# Designing a minibinder for a helical face of a TetR family regulator

The binder covers a largely helical surface of a TetR family transcriptional regulator from Seleniivibrio woodruffii, where exposed hydrophobic side chains lie among charged and polar ones. It is a 79-residue minibinder that meets this surface mainly through four β-strands. All structures and outcomes below are model predictions, unverified by experiment.

Target sequence: MKKNAKQKILEAAMDVFGEQGFRAATVREICKKAGVNIALVNYHFKSKKLLYMELFNAISADIDTKYPMSRYVNPEMKKEDKLKGLIQMFVHRFFGPDGLGSSKPRLRLVNREMLEPTEVMELIILQKMADIKAVGTGIFREYLGEDLPEERINLFIISVLAQCAYPMFASEILKGAGLIRSGEPEFCKYLVDHVYHFTVSALEQMRGK

Starting binder: RPRYRKIRDELDDDGDERIQAYLLEDDDDDDDEFLLFRSRRNAGGEWQIESLELYKIPRRDDDDDDEDLWERLLDRINQ

Predicted structure:
């Protein structure tokens, strides 16, 4: 019984926080949805704020386990393969069957944080960005050298991330406008190829300066 | 405008475990709110947070440096 209770609470919390937001959601409603006593929530999580933070940590850990960076990028690869691998990782983390966009409650929760960030976004998500920044910086330094200011390197990382992420966040608008068909099996491959070639073309232009 | 201040970021001797502490910038009460992360490298080499702890400690002088804040947090943890 105790073994499943924490997971039941997290699943219920995802639904309630995603639908109502942090402020309007109550621990009692989460307990009711999870089918557990409120004392059990207090035992596992201590407070509504910690429950909310643990939920985002759980989502982040799940994504990392299902789509680990080491599957896509390692130090022994050529820079071209590292760059394509990084892009593949982003696209899989967003559009994969276990990705961030695969769950409407999960996406709704993340969208709330992106528009009105809490400490959760700044502390938990920024830790994940640090690993991505380290790997991305290494890749772009192989292309551009050590002399370019960090701020310029960061723009390349942001540009790759944005191209991979935007079709997830804006999928309903983009599908309605006829600009994407993100539900098709070939979409992930198509997006990876496009972002890769787009990025390499920009890198080649920067080298010629 | 930062909503937090990092006061500690330490690795163990092997570099496999990490402790990070933050003072959260909150505008609504007499307590300082501290967040403590304990993290470990996962199998893929990425940091994974293993525990999150939140402490409310009565506010005092605003002259505290990071070491003073860390000592206040440690005193609370050891109670």
């Amino acid at each position: 019984m105790k073994k499943n209770a924490k997971q039941k609470i997290l699943e219920a919390a995802m639904d309630v926080f995603g639908e109502q937001g942090f402020r309007a959601a109550t621990v009692r409603e989460i307990c009711k949805k999870a089918g557990v006593n409120i004392a059990l929530v207090n035992y596992h999580f201590k407070s509504k704020k910690l429950l909310y933070m643990e939920l985002f940590n759980a989502i982040s850990a799940d994504i990392d386990t299902k789509y680990p960076m080491s599957r896509y990028v390692n130090p022994e690869m050529k820079k071209e393969d590292k760059l394509k691998g990084l892009i593949q990782m982003f696209v899989h983390r967003f559009f994969g069957p276990d990705g961030l966009g695969s769950s409407k409650p999960r996406l709704r929760l993340v969208n709330r944080e992106m528009l009105e960030p809490t400490e959760v976004m700044e502390l938990i998500i920024l830790q994940k960005m640090a690993d991505i920044k380290a790997v991305g910086t290494g890749i772009f330094r192989e292309y551009l050298g050590e002399d370019l200011p960090e701020e310029r390197i960061n723009l390349f990382i942001i540009s790759v991330l944005a191209q991979c992420a935007y079709p997830m966040f804006a999928s309903e608008i983009l599908k309605g406008a006829g600009l994407i068909r993100s539900g098709e099996p070939e979409f992930c491959k198509y997006l990876v190829d496009h972002v890769y070639h787009f990025t390499v073309s920009a890198l080649e232009q920067m080298r010629g300066k | 405008r930062p909503r937090y201040r990092k006061i500690r970021d330490e690795l163990d001797d092997d570099g496999d475990e990490r402790i990070q502490a933050y003072l959260l910038e909150d505008d609504d009460d007499d307590d300082d709110e501290f967040l403590l992360f304990r993290s470990r490298r996962n199998a893929g080499g990425e940091w994974q947070i293993e525990s999150l702890e939140l402490y409310k400690i009565p506010r005092r002088d605003d002259d505290d440096d990071d070491e003073d804040l860390w000592e206040r947090l440690l005193d609370r943890i050891n109670q």

Each step mutates the reference, meaning the best design so far, and is compared with it.

## The strands over target L123 and Q127

Step 1 combines Y4W and I49F. Binder Y4, in strand 1, rests on target E122 and L123. Binder I49, in strand 4, lies against target N57 and Q127 and hydrogen-bonds to N57 through its backbone. The variant ranks far worse. It has no reliable pose, so crowding by either larger ring is only a possible explanation.

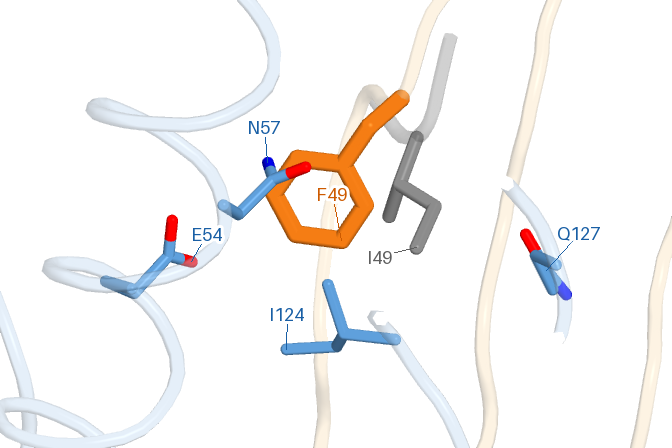
I49F overlaid on the earlier design's pose near target E54, N57, I124 and Q127, with the old side chain gray, the new one orange and target residues blue. Only one of the repeated predictions is pictured each time, with dashes for its possible hydrogen bonds; some don't hold up in repeat predictions, and the text doesn't count them.

Step 2 makes E33K, F37V and I49V. In binder strand 3, E33 forms a salt bridge with target K49 and F37 covers target L123 and Q127; binder I49 touches target N57 and Q127. The modelled interface deteriorates sharply, leaving no trustworthy placement. A lysine facing a lysine and the loss of hydrophobic bulk are both plausible causes.

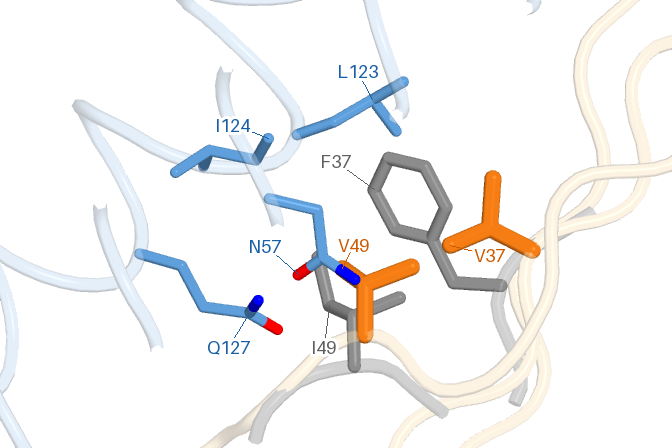
I49V and F37V with target N57, L123, I124 and Q127.

Step 3 pairs R8H, at a strand 1 position with no lasting target contact, with Q20R in strand 2, where the glutamine hydrogen-bonds to target Q127. This design ranks better and becomes the reference. Binder R20 lies along target Q127 and hydrogen-bonds to the backbone of L123, while binder Y4 gains contacts with target K49 and E119. Since binder H8 stays out of contact, arginine's reach is the likelier cause, though it is not tested alone.

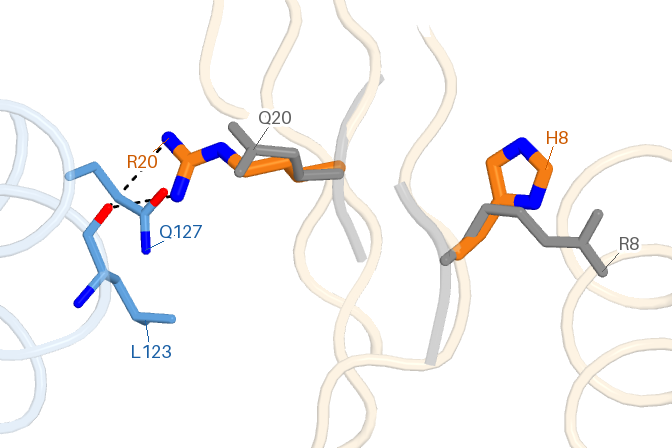
Q20R and R8H with target L123 and Q127.

## Strand 4 and the patch around target L50 and M53

Step 4 introduces H8R, R20N and L52M. Binder H8 has no steady contact, R20 engages target L123 and Q127, and L52, in strand 4, sits on target L50 and M53. The ranking is essentially unchanged, so the reference stays. Binder N20 lacks the backbone hydrogen bond, M52 touches target M53, E54 and N57, and Y22 gains a hydrogen bond to target Q127. Gains and losses may cancel.

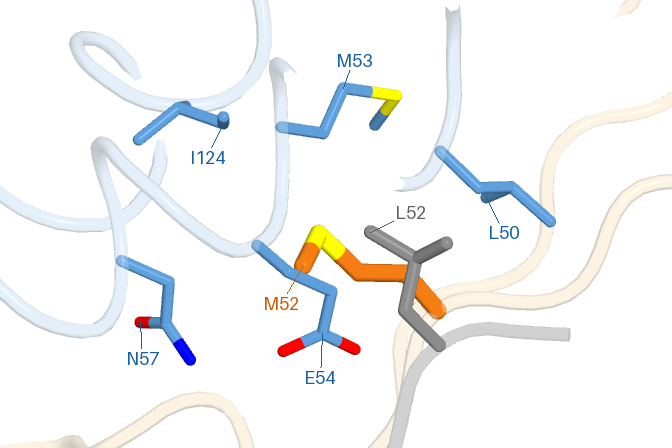
L52M with target L50, M53, E54, N57 and I124.

Step 5 is L52I alone, replacing the leucine on target L50 and M53. It is expected to enhance affinity and is carried forward. Binder I52 touches target M53 and E54, a shift that explains little by itself. Isoleucine's β-branch favors strand geometry and may hold a hydrophobic group more steadily against the helix.

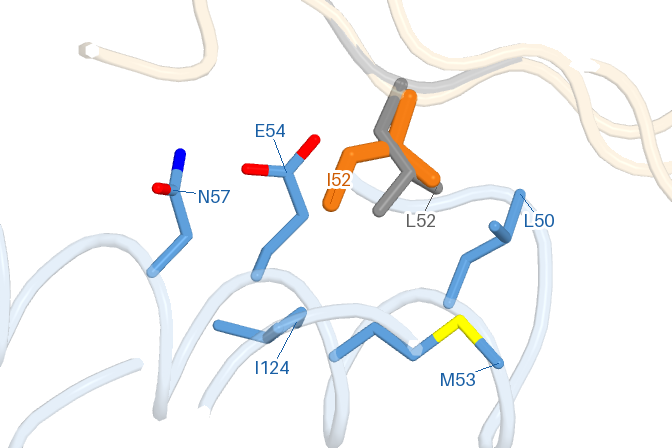
L52I with target L50, M53, E54, N57 and I124.

Step 6, L54F, changes the strand 4 leucine that leans on target L50. The modelled interface deteriorates, and the mutation is dropped. The ring still meets target L50, but binder E33 loses its salt bridge to target K49, suggesting that the added bulk disturbs this corner.

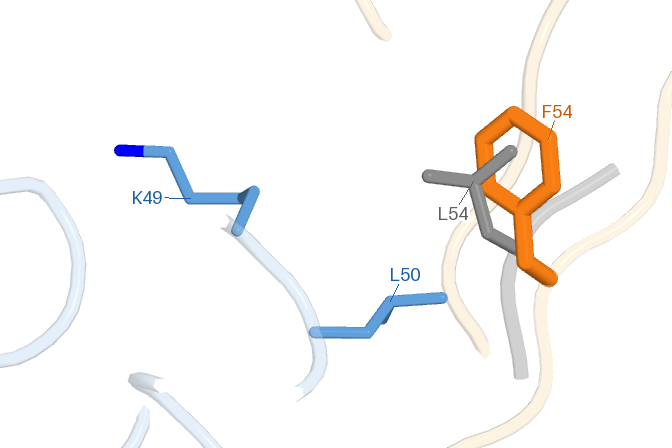
L54F beside target K49 and L50.

## Loops, edges and the central strands

Step 7, R60E, reverses the charge of a binder loop residue with no regular target contact. It ranks about level and is not kept. The glutamate also stays clear of the target, which probably explains the tolerance, although binder Q48 gains a hydrogen bond to target D64.

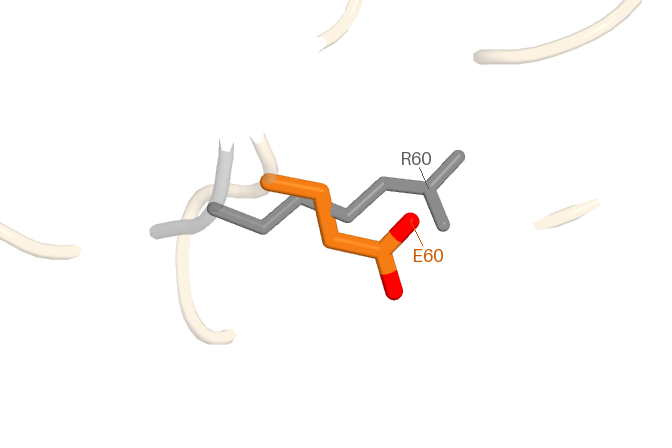
R60E, with no target residue close enough to draw.

Step 8 brings together Y22F, D26S and D68E. Binder Y22, in strand 2, rests on target L123, and the two loop aspartates have no stable contact. The combination is expected to reduce affinity and is set aside. Binder F22 still covers target L123, while Y4 trades its hydrogen bond to target K49 for one to E122. The missing hydroxyl may matter, but the contacts give no clear cause.

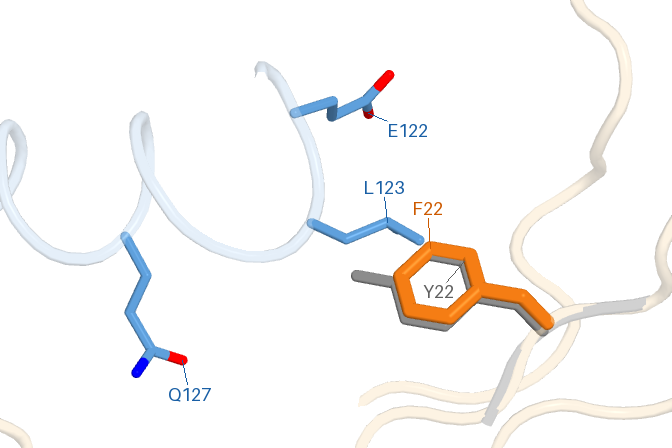
Y22F with target E122, L123 and Q127.

In step 9, Q48H replaces a strand 4 glutamine lying against target A61. The modelled interface holds steady, and the reference is retained. Histidine makes the same contact, so either polar side chain seems adequate.

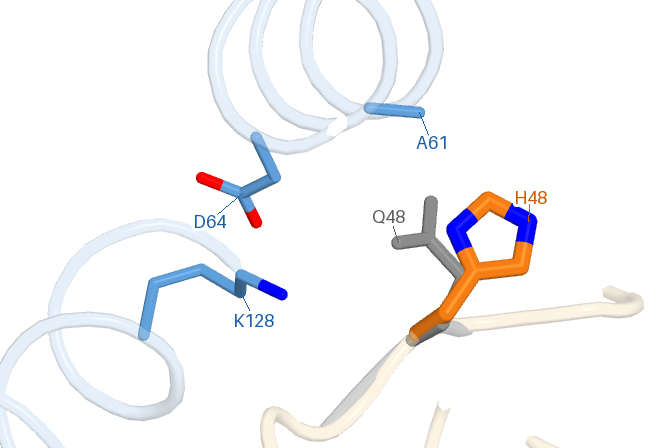
Q48H with target A61, D64 and K128.

Step 10 tries R1Y at the binder's N-terminus, where the arginine is near the like charge of target R23. The ranking hardly moves, and R1 stays. Tyrosine removes the charge pairing but only grazes target R23, P117 and E119, suggesting that this end contributes little.

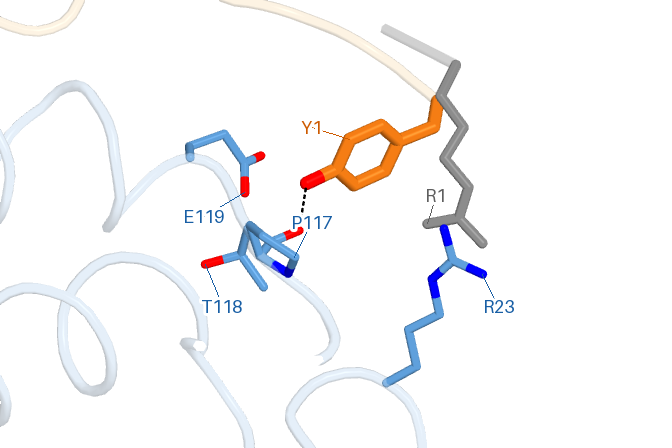
R1Y with target R23, P117, T118 and E119.

Step 11 combines P2E, R41E and I49L. Binder P2, in the terminal loop, has no steady contact; R41, in strand 3, forms a salt bridge with target D131; and I49 touches target N57 and I124. The variant ranks worse and is discarded. Binder L49 preserves its contacts, and E2 pairs with target K49 but also approaches E119. Binder E41 loses the bridge to target D131, a likely but unisolated cost.

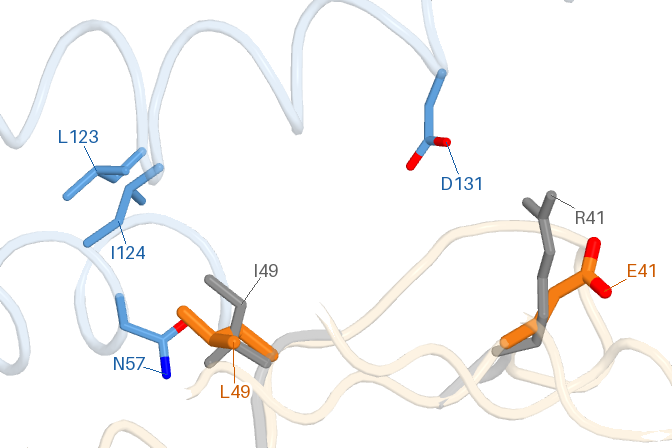
I49L and R41E with target N57, L123, I124 and D131.

Step 12 makes L35Y and W47F. Binder L35, in strand 3, contacts target M53, and the backbone of W47, in strand 4, hydrogen-bonds to target K128 and D131. Predicted affinity falls, so neither is kept. Binder F47 retains those bonds and Y35 extends to target L123, yet the bridge from binder R41 to target D131 disappears. The larger residue at 35 may shift the sheet.

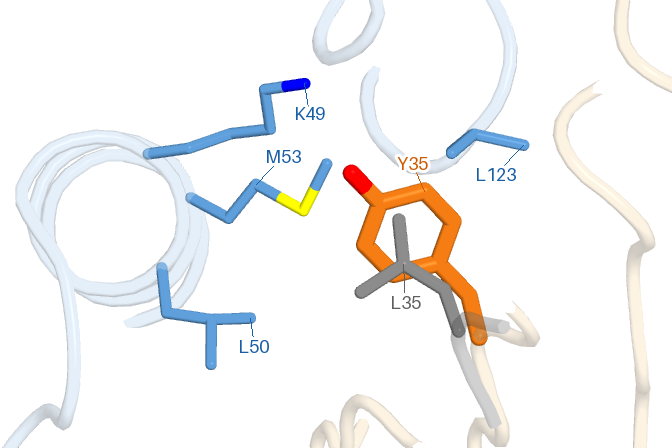
L35Y with target K49, L50, M53 and L123.

Step 13 pairs R1M, near target R23, with F37Y, whose original ring lies on target L123. The design ranks far worse, and no dependable pose emerges. Because binder position 1 tolerated tyrosine, suspicion falls on position 37, where a hydroxyl might be forced into hydrophobic surroundings.

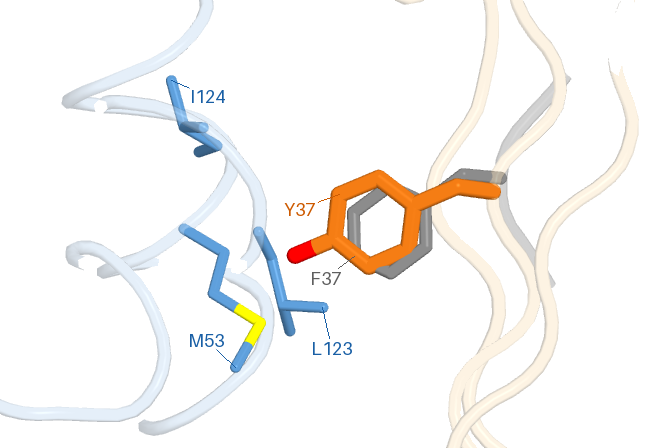
F37Y with target M53, L123 and I124.

Step 14 introduces L35V, S39N and D75R. Binder L35 touches target M53, while S39 in strand 3 and D75 in the helix have no persistent contact. The modelled interface improves, and all three enter the reference. Binder V35 keeps target M53, N39 hydrogen-bonds to target Q127, and R75 stays out of contact. Binder Y4 and R20 now reach target L126. A compact valine and a new polar partner may seat the sheet better, though their shares cannot be separated.

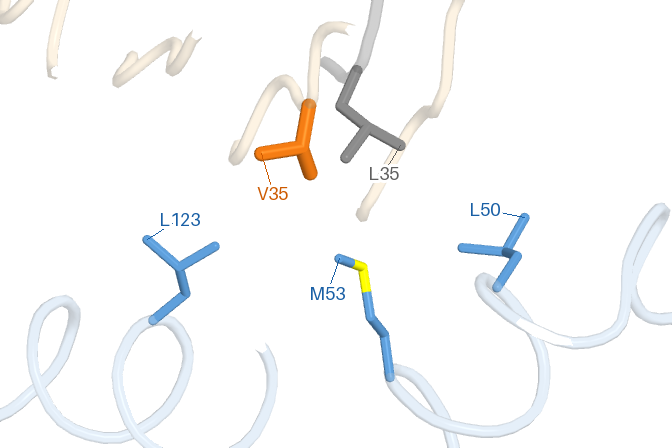
L35V with target L50, M53 and L123.

Step 15, E25P, alters a strand 2 residue without a consistent target contact. Expected affinity is about the same, and the mutation is left out. Proline touches target E119, but this peripheral contact apparently adds little.

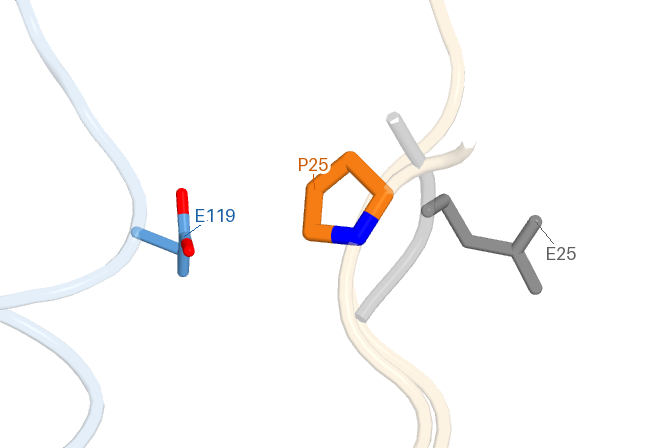
E25P beside target E119.

## The polar network at target Q127 and the neighboring hydrophobic patch

Step 16 applies R20K, F37M and R41Y. Binder R20 hydrogen-bonds to the backbone of target L126, F37 covers target L123 and Q127, and R41 pairs with target D131. The result ranks worse and is not adopted. Binder K20 bonds to target Q127 instead, M37 keeps only target L123, and Y41 loses steady contact. Any of these could contribute, and losing the salt bridge echoes steps 11 and 12.

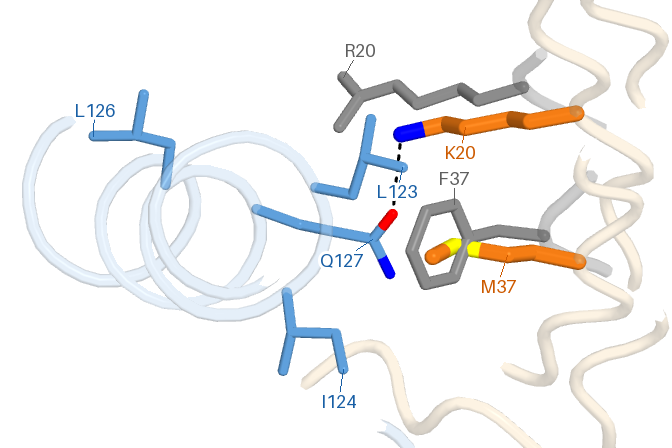
F37M and R20K with target L123, I124, L126 and Q127.

Step 17 combines Y22F with D64E, in a binder loop that has no steady target contact. Binder Y22 now hydrogen-bonds to target Q127 as well as resting on L123. The modelled interface deteriorates, and the reference stands. Phenylalanine keeps the packing but cannot make that bond, and binder Y4 and R20 lose target L126. Together with step 8, this suggests a role for the hydroxyl.

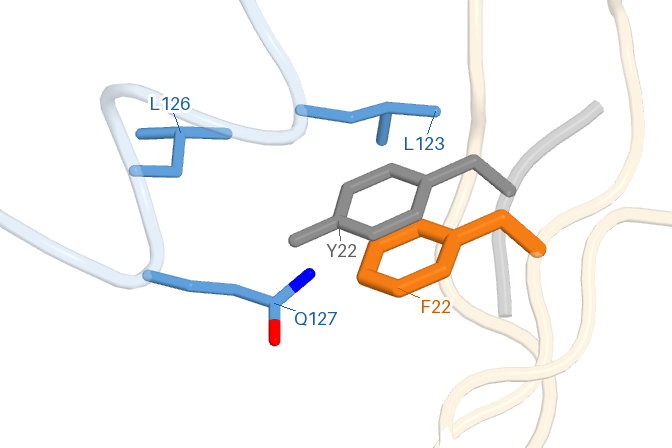
Y22F with target L123, L126 and Q127.

Step 18 is I52T, at the isoleucine now lying on target L50 and M53. It is expected to reduce affinity and is not retained. Threonine touches the same residues and is also β-branched, so the likely cost is its smaller, more polar surface against a hydrophobic patch.

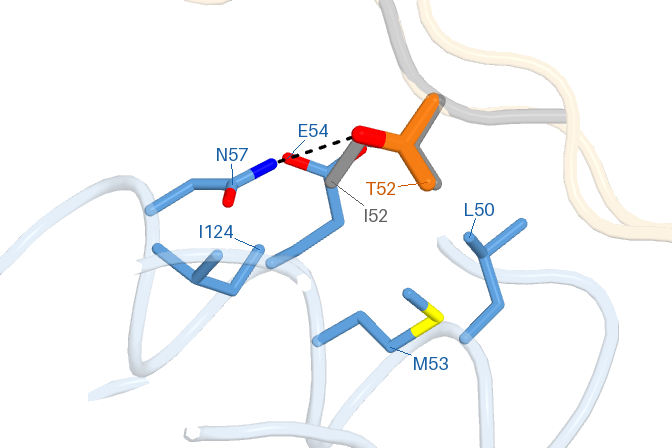
I52T with target L50, M53, E54, N57 and I124.

## The resulting design and the target's preferences

The best design comes from step 14 and carries R8H, Q20R, L35V, S39N, L52I and D75R. It ranks far better than the start, with a confidently predicted interface.

Final binder: RPRYRKIHDELDDDGDERIRAYLLEDDDDDDDEFVLFRNRRNAGGEWQIESIELYKIPRRDDDDDDEDLWERLLRRINQ

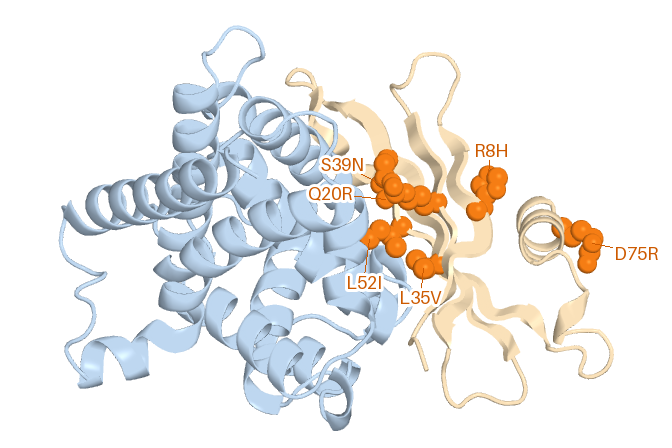
The final complex, with the target pale blue, the binder pale orange and side chains that differ from the start as orange spheres.

The predictions favor aliphatic side chains over target L50 and M53: valine at binder position 35, isoleucine at 52 and leucine at 54. The preferences at 52 and 54 rest on single mutations. Around target L123 and I124, they favor keeping binder Y4, Y22, F37 and I49, although these were only changed in combinations.

Polar partners complete the modelled interface. The hydroxyl of binder Y22 and the amide of N39 meet target Q127, while binder R20 reaches the backbone of target L126. Salt bridges join binder E33, R41 and E46 to target K49, D131 and R93, respectively.

The predictions argue against aromatic bulk at binder 35 or 54, a small polar residue at 52, replacing F37, removing the Y22 hydroxyl and breaking the bridges to target K49 or D131. The substitutions tried alone at binder 1, 25, 48 and 60 make little predicted difference.